# Editing a nanobody against a bacterial thioredoxin family protein

A glutamine on one helix of the target, a bacterial thioredoxin family protein, lay where two nanobody loops, CDR1 and CDR3, met. All structures and changes in binding described here were computed, not measured.

Target: MSELSLNTLEELDEVLKQDKGVLLYFSTPQCNVCKVLRPKLMQLFEEHYPEIKRYYIDTTTAVELSAQHSVFTVPTILLFLDGKEFVRKSRNFSPAELISEIRRPWEIMHS

Starting nanobody: DVQLVESGGGLVQPGGSLRLSCAASESIVSKYKMAWYRQGPGEQRELVAVIFTSGSTSYADSVKGRFTISRDNAKNMVYLLMSNLRPEDTAVYYCNRSSRGPWGQGTQVTVSS

The predicted pose of the binder on its target:
């Protein structure tokens, strides 16, 4: 998968100001659940929402970024639309249900 | 509106190098993060590299260690130095500050033996 890493709050602030849809995937290198979920989730977003830009955040190195967004467990995803947090899911969630959940708000933002 | 003109693409053999350039019609390169995207045949446009206003960079895993994004703020230019090119790098390359567009024409990179 080709998602890019973010490490600092300043980098994230620039991303959120400039991109219409942003998915943040919080993980650690030692999280086995995260390793299984990541390719499935990224493939679904590539297929259904290619214009939503996806970033990987390692919570063991991006400590301030993670703390400031209150991310305490992994895997966690945050979805931002127009720079505003719209969806937050942690641990156990259905990627397919997530894809369905954001369709309407994404379409409205593009109308 | 800002116009973006990509150039520097071409046909190269695997292992070759190219330097892509992006000229912006307005002074935006120093004020915004800038990024390179690419779109392969039958593929969606994907983010490849980003340079933030601080100068820090991030890359897709598929290009790390082979591609270098840079900029020249005084000339309002963004660059992508591509080395050790592979057939899977074949794509139209675009620069932009935003994933929404508007997009330039792009520049075609073809890596073929």
């Amino acid at each position: 998968m080709s998602e890019l890493s973010l490490n600092t709050l300043e980098e994230l602030d620039e991303v959120l100001k400039q991109d219409k849809g942003v998915l943040l995937y919080f993980s650690t290198p030692q999280c086995n659940v995260c390793k299984v979920l990541r390719p499935k989730l990224m493939q679904l977003f590539e297929e259904h929402y290619p214009e939503i830009k996806r970033y990987y955040i390692d919570t063991t190195t991006a400590v301030e970024l993670s703390a400031q967004h209150s991310v305490f467990t992994v895997p966690t995803i945050l979805l931002f639309l127009d720079g505003k947090e719209f969806v937050r899911k942690s641990r156990n969630f259905s990627p397919a249900e997530l894809i369905s959940e954001i369709r309407r708000p994404w379409e409205i933002m593009h109308s | 509106d800002v116009q973006l003109v990509e150039s520097g693409g071409g046909l190269v053999q695997p292992g070759g190098s190219l330097r892509l350039s992006c000229a912006a019609s307005e002074s935006i390169v120093s004020k915004y993060k800038m990024a390179w995207y690419r779109q392969g045949p039958g593929e969606q446009r994907e983010l490849v590299a980003v340079i933030f206003t601080s100068g820090s960079t991030s890359y897709a895993d598929s290009v790390k260690g082979r591609f270098t994004i840079s900029r020249d703020n005084a000339k309002n230019m963004v660059y992508l130095l591509m080395s050790n090119l592979r057939p899977e790098d074949t794509a139209v390359y675009y620069c932009n500050r935003s994933s929404r567009g508007p997009w330039g024409q792009g520049t075609q990179v073809t890596v073929s033996s």

Numbering runs sequentially along each chain, not by an antibody scheme. That glutamine, Gln18, shared its helix with Glu11, Glu14 and Val15. The nanobody's CDR2 covered these and the nearby Leu4 and Leu6, while CDR3 reached the target's Asp19, Lys20 and Lys53. Each variant was built on the working design, the best so far, and compared with it.

## Y32F, F52I and S58A

With Y32F, F52I and S58A, predicted affinity fell sharply. No reliable pose emerged. The binder's Tyr32 had touched target Gln18, Phe52 had covered Leu6, Glu11, Glu14 and Val15, and Ser58 had hydrogen-bonded to the Ser5 backbone. Losing the ring or that bond may have hurt, but the edits could not be separated.

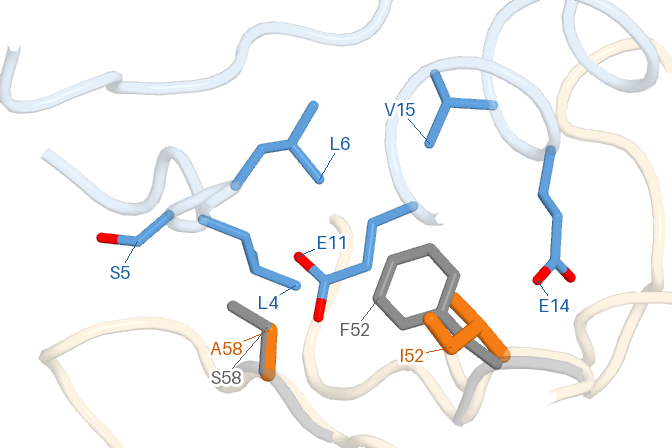
F52I and S58A laid onto the earlier pose near target Leu4, Ser5, Leu6 and Val15, with old side chains gray, new ones orange and target residues blue. Only one of the repeated predictions is pictured each time, with dashes for its possible hydrogen bonds; the text counts only contacts that most of the models share.

## F52E

The complex bearing F52E was predicted to be much looser. Its geometry was uncertain, but this lone edit replaced a ring lying on target Leu6 and Val15 with a carboxylate. That probably sacrificed hydrophobic contact and invited repulsion from target Glu11 and Glu14.

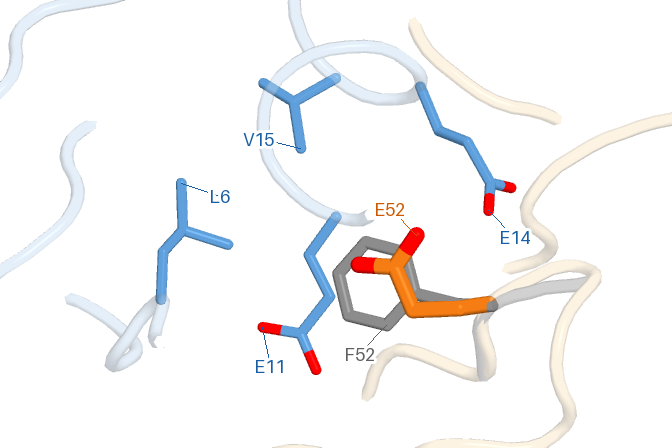
F52E laid onto the earlier pose beside target Leu6, Glu11, Glu14 and Val15.

## Y32N, F52N and R100W

The Y32N, F52N and R100W variant looked like a far worse binder in the prediction. It could not be placed confidently. Small polar amides replaced the rings against target Gln18 and the Leu6–Val15 patch, plausibly leaving both poorly covered. Tryptophan's effect, where the binder's Arg100 had touched target Lys20, was unknown.

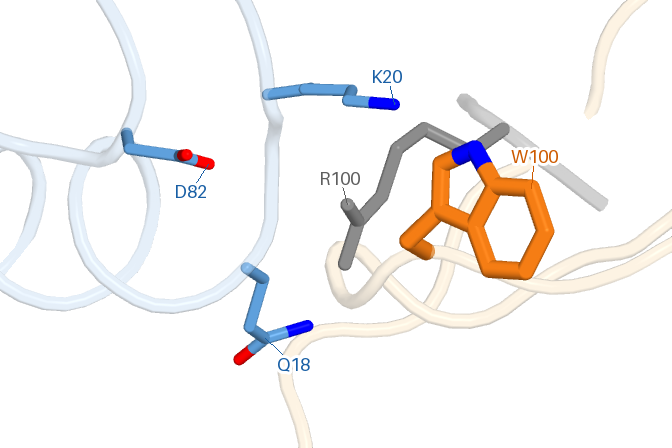
R100W laid onto the earlier pose near target Gln18, Lys20 and Asp82.

## T53K, S58W and S99Y

For T53K, S58W and S99Y, the predicted call was greatly reduced binding. The binder's Thr53, Ser58 and Ser99 had fitted against target Glu14, Leu4 and Asp19, respectively. Larger side chains may have crowded these spots, though no dependable pose was available to show it.

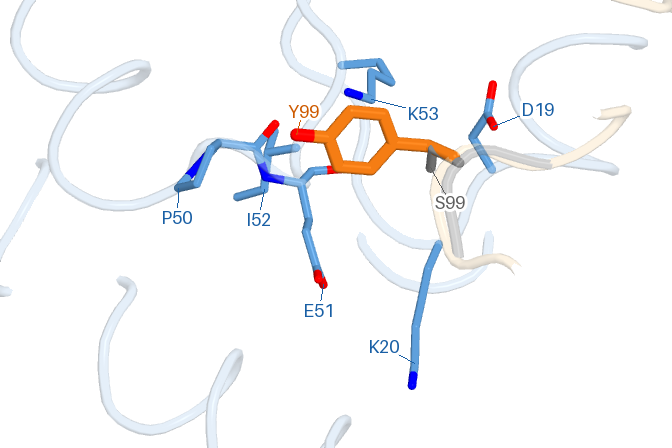
S99Y laid onto the earlier pose near target Asp19, Glu51 and Lys53.

## S99D

S99D increased predicted affinity. The binder's Ser99 had touched target Lys53 and made a backbone hydrogen bond to Asp19. Aspartate gave up that bond and sat near Asp19's like charge, but formed a salt bridge with Lys53, which apparently outweighed both costs. Framework Leu47 also shifted from target Tyr55 to Lys53. This variant became the working design.

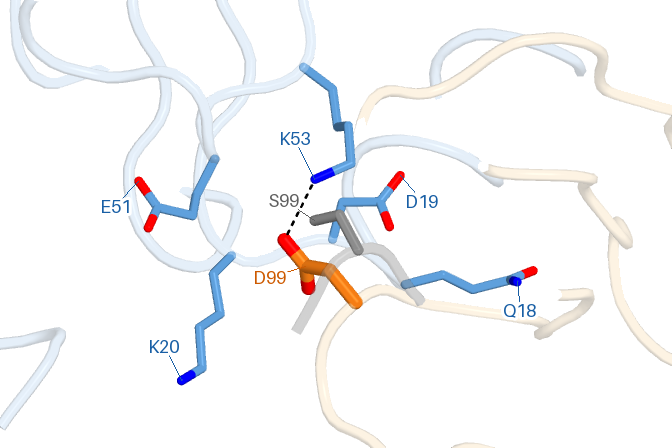
S99D among target Asp19, Lys20, Glu51 and Lys53.

## Y32H, F52I and T53G

With Y32H, F52I and T53G, the complex was likely far looser, according to the prediction. No trustworthy pose was found. Isoleucine is hydrophobic but lacks the broad face that the binder's Phe52 laid on the helix, and glycine removed Thr53's hydroxyl beside target Glu14. Either could have contributed, as could histidine against target Gln18.

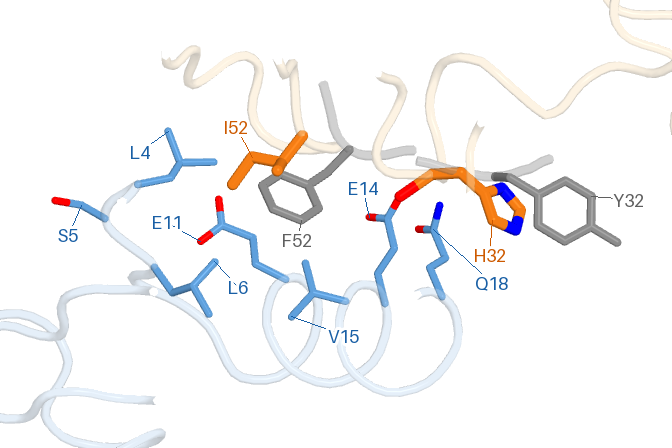
F52I and Y32H with target Leu6, Glu14, Val15 and Gln18.

## K33T, T53K and D99S

The modelled K33T, T53K and D99S variant looked like a much weaker binder. The binder's Thr33 hydrogen-bonded to target Glu14 but lost lysine's salt bridge to Asp19 and packing on Val15. The new lysine at binder position 53 kept the backbone bond to Glu14 without forming a salt bridge. Ser99 exchanged the bridge to target Lys53 for hydrogen bonds to Asp19 and Glu51, and the binder's Arg100 lost a bridge to Asp82 present in the working design. The new bonds seemingly could not replace those charge pairs.

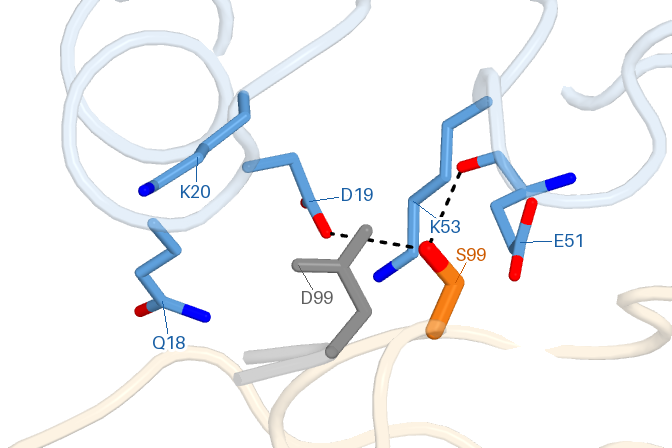
D99S near target Asp19, Glu51 and Lys53.

## Y32T, R97T and D99Y

Y32T, R97T and D99Y together were predicted to reduce binding severely. The pose was unresolved. The binder's Tyr32 and Arg97 had both met target Gln18, and neutral tyrosine could not reproduce Asp99's salt bridge with target Lys53, a likely part of the cost.

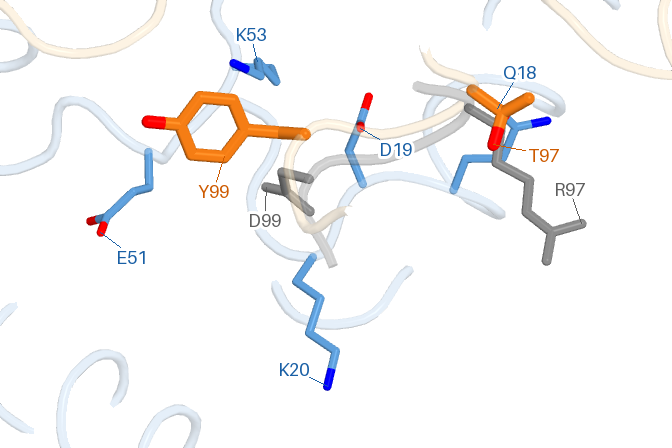
D99Y and R97T near target Gln18, Asp19 and Lys53.

## S56H, S98H and D99N

Computed affinity dropped steeply with S56H, S98H and D99N. No convincing pose remained. Histidines replaced small serines that had hydrogen-bonded to target Glu11 and touched Gln18. Asparagine kept aspartate's shape without the charge that paired with target Lys53, so both crowding and lost attraction were possible.

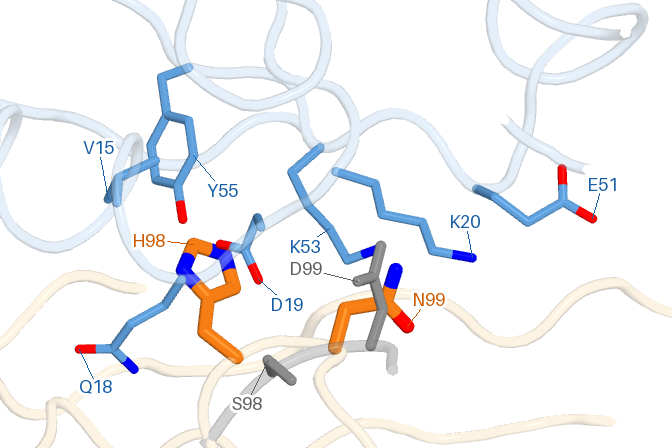
D99N and S98H laid onto the earlier pose near target Gln18, Asp19 and Lys53.

## Y32I, F52E and Y59L

The complex carrying Y32I, F52E and Y59L was expected to be far looser. It yielded no reliable structure. F52E had been very costly alone and could have accounted for this, masking the effects of replacing the binder's Tyr32 at target Gln18 and Tyr59, which only grazed Glu3 and Leu4.

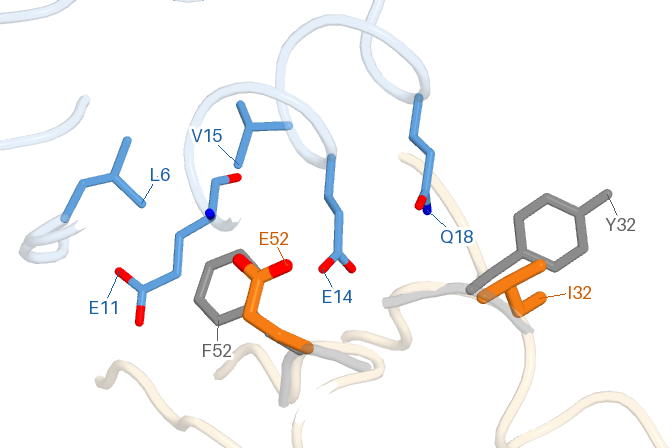
F52E and Y32I laid onto the earlier pose near target Leu6, Glu11, Glu14, Val15 and Gln18.

## T53K, S56G and D99S

The T53K, S56G and D99S variant was modelled as a far poorer binder. Lysine at binder position 53 lost threonine's side-chain hydrogen bond to target Glu14, and Gly56 lost serine's bond to Glu11. Ser99 bonded to target Asp19 but gave up the Lys53 salt bridge. The damage may have been cumulative.

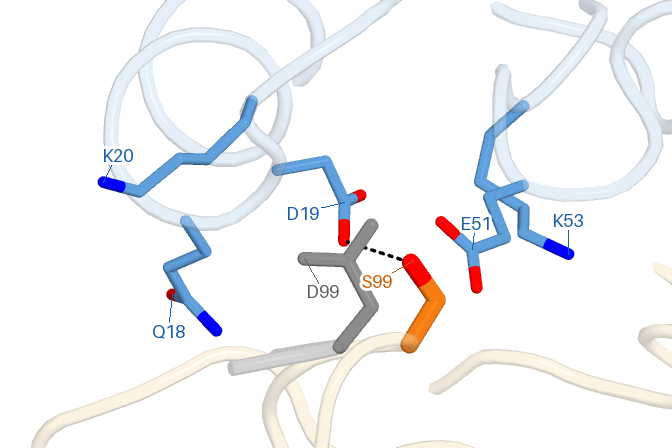
D99S beside target Asp19, Lys20 and Lys53.

## K33M, T53F and R100D

The prediction for K33M, T53F and R100D was much weaker binding. The binder's Met33 still lay against target Val15 and Gln18 but could not pair with Asp19. Phe53 kept only backbone bonding and packing at target Glu14, while Asp100 had no stable contact where arginine had reached Lys20 and Asp82. Packing alone seemed a poor substitute for polar partners to these acids.

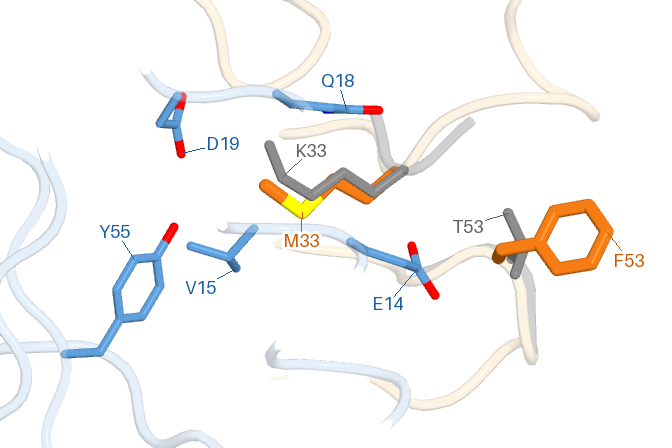
K33M and T53F near target Glu14, Val15, Gln18 and Asp19.

## Y32F, Y59K and R97K

Y32F, Y59K and R97K raised predicted affinity. The binder's Phe32 rested on target Gln18 as tyrosine had, Lys97 preserved the backbone hydrogen bond to Gln18, and Lys59 only brushed Leu4. These nearly unchanged contacts did not explain the gain, and no single edit could be credited. All three joined S99D in the working design.

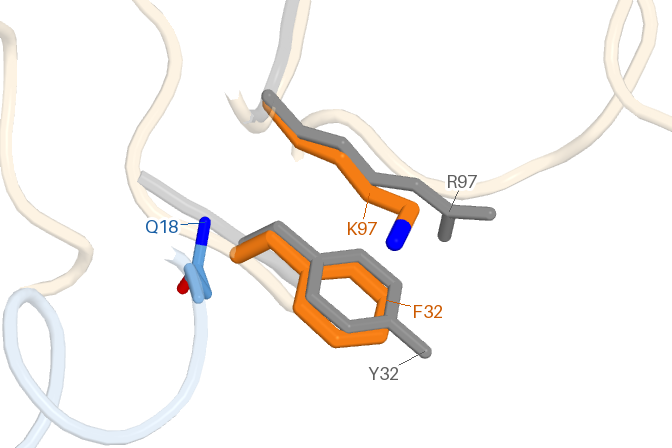
Y32F and R97K around target Gln18.

## D99S

With D99S alone, the modelled complex was likely looser. Serine hydrogen-bonded to target Asp19 and still touched Lys53, but the salt bridge vanished, and the binder's Leu47 returned from target Lys53 to Tyr55. This reversal supported the inference that the charge pair was worth more than serine's hydrogen bonds.

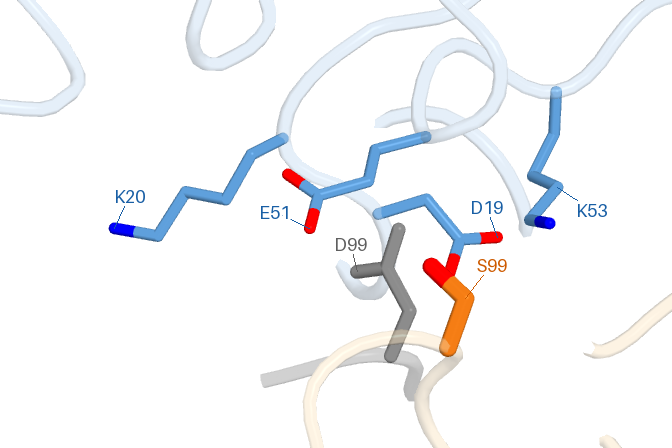
D99S with target Asp19, Lys20, Glu51 and Lys53.

## S58E, S98P and R100K

The S58E, S98P and R100K variant looked far worse in predicted binding. Its placement was uncertain. Glutamate added bulk and charge where the binder's Ser58 had met target Leu4 and Ser5, proline may have distorted CDR3 beside Gln18, and lysine may not have matched arginine's reach to Asp82.

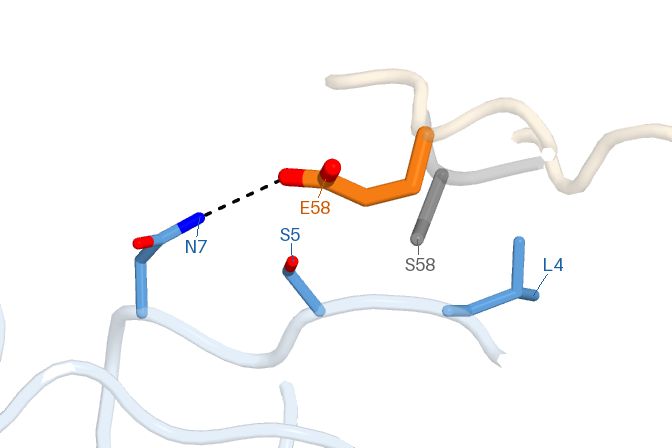
S58E near target Leu4, Ser5 and Asn7.

## S98I

The predicted call for S98I was a large loss of binding. Although bigger than serine, isoleucine made only glancing contact with target Gln18. The binder's Arg100 also lost target Lys20 and Asp82, and Lys33 lost its backbone bond to Glu14. The branched side chain apparently disturbed how neighboring residues sat.

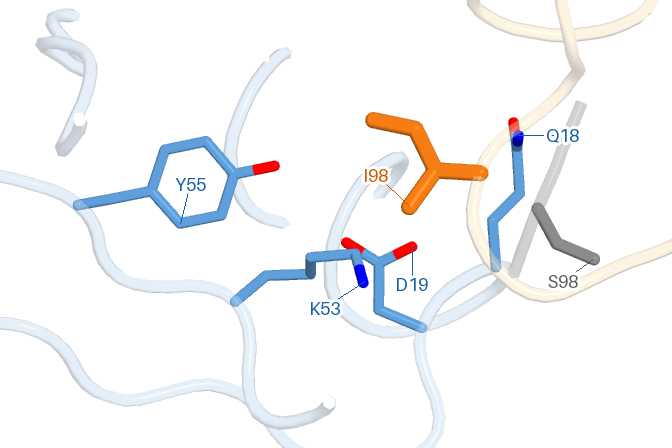
S98I near target Gln18, Asp19, Lys53 and Tyr55.

## V50I, F52Q and S58G

With V50I, F52Q and S58G, expected affinity decreased greatly. No credible pose was obtained. The binder's Val50 and Ser58 had both touched target Leu4, and glutamine replaced the ring over Leu6 and Val15. Together, the edits probably spoiled the fit to this hydrophobic surface.

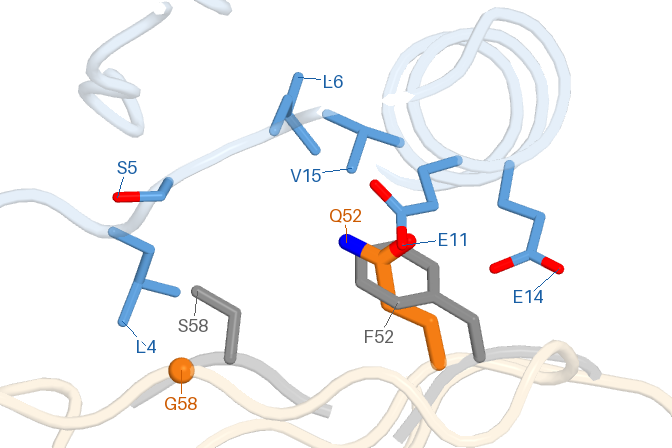
F52Q and S58G near target Leu4, Ser5, Leu6 and Val15.

## The final design

The best design carried Y32F, Y59K, R97K and S99D. It was predicted to bind far better than the start, with a confidently modelled interface.

Final nanobody: DVQLVESGGGLVQPGGSLRLSCAASESIVSKFKMAWYRQGPGEQRELVAVIFTSGSTSKADSVKGRFTISRDNAKNMVYLLMSNLRPEDTAVYYCNKSDRGPWGQGTQVTVSS

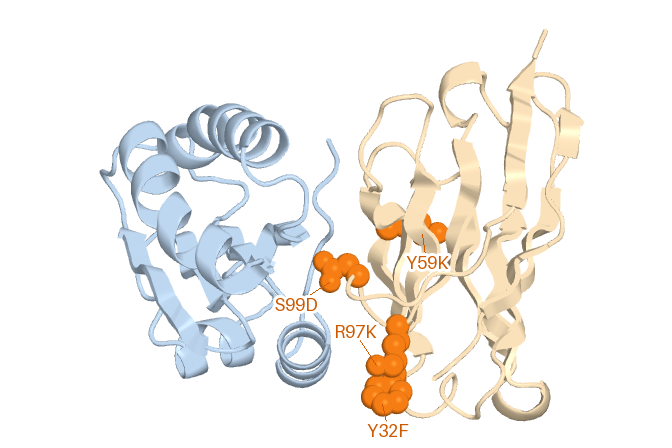
The final complex, with the target pale blue, the binder pale orange and side chains that differ from the start as orange spheres.

## What this target wants from a binder

Single edits gave the clearest lessons. The predictions favored phenylalanine at binder position 52 over target Leu6 and Val15, aspartate at 99 to pair with target Lys53, and a small serine at 98 beside target Gln18. They argued against an acid at 52 and a bulky, branched residue at 98. Every replacement of Phe52 fared badly, though only glutamate was tested alone.

Combined edits gave softer support for positive charges at binder positions 33 and 100, facing target Asp19 and Asp82, and for small hydroxyl side chains at 53, 56 and 58, facing target Glu14, Glu11 and the Ser5 backbone. Phenylalanine at 32 and lysines at 59 and 97 were favored as a set. Overall, the predictions favored an aromatic ring on the hydrophobic patch with matched charges and compact hydrogen-bonding residues around it, and disfavored trading those partners for bulk.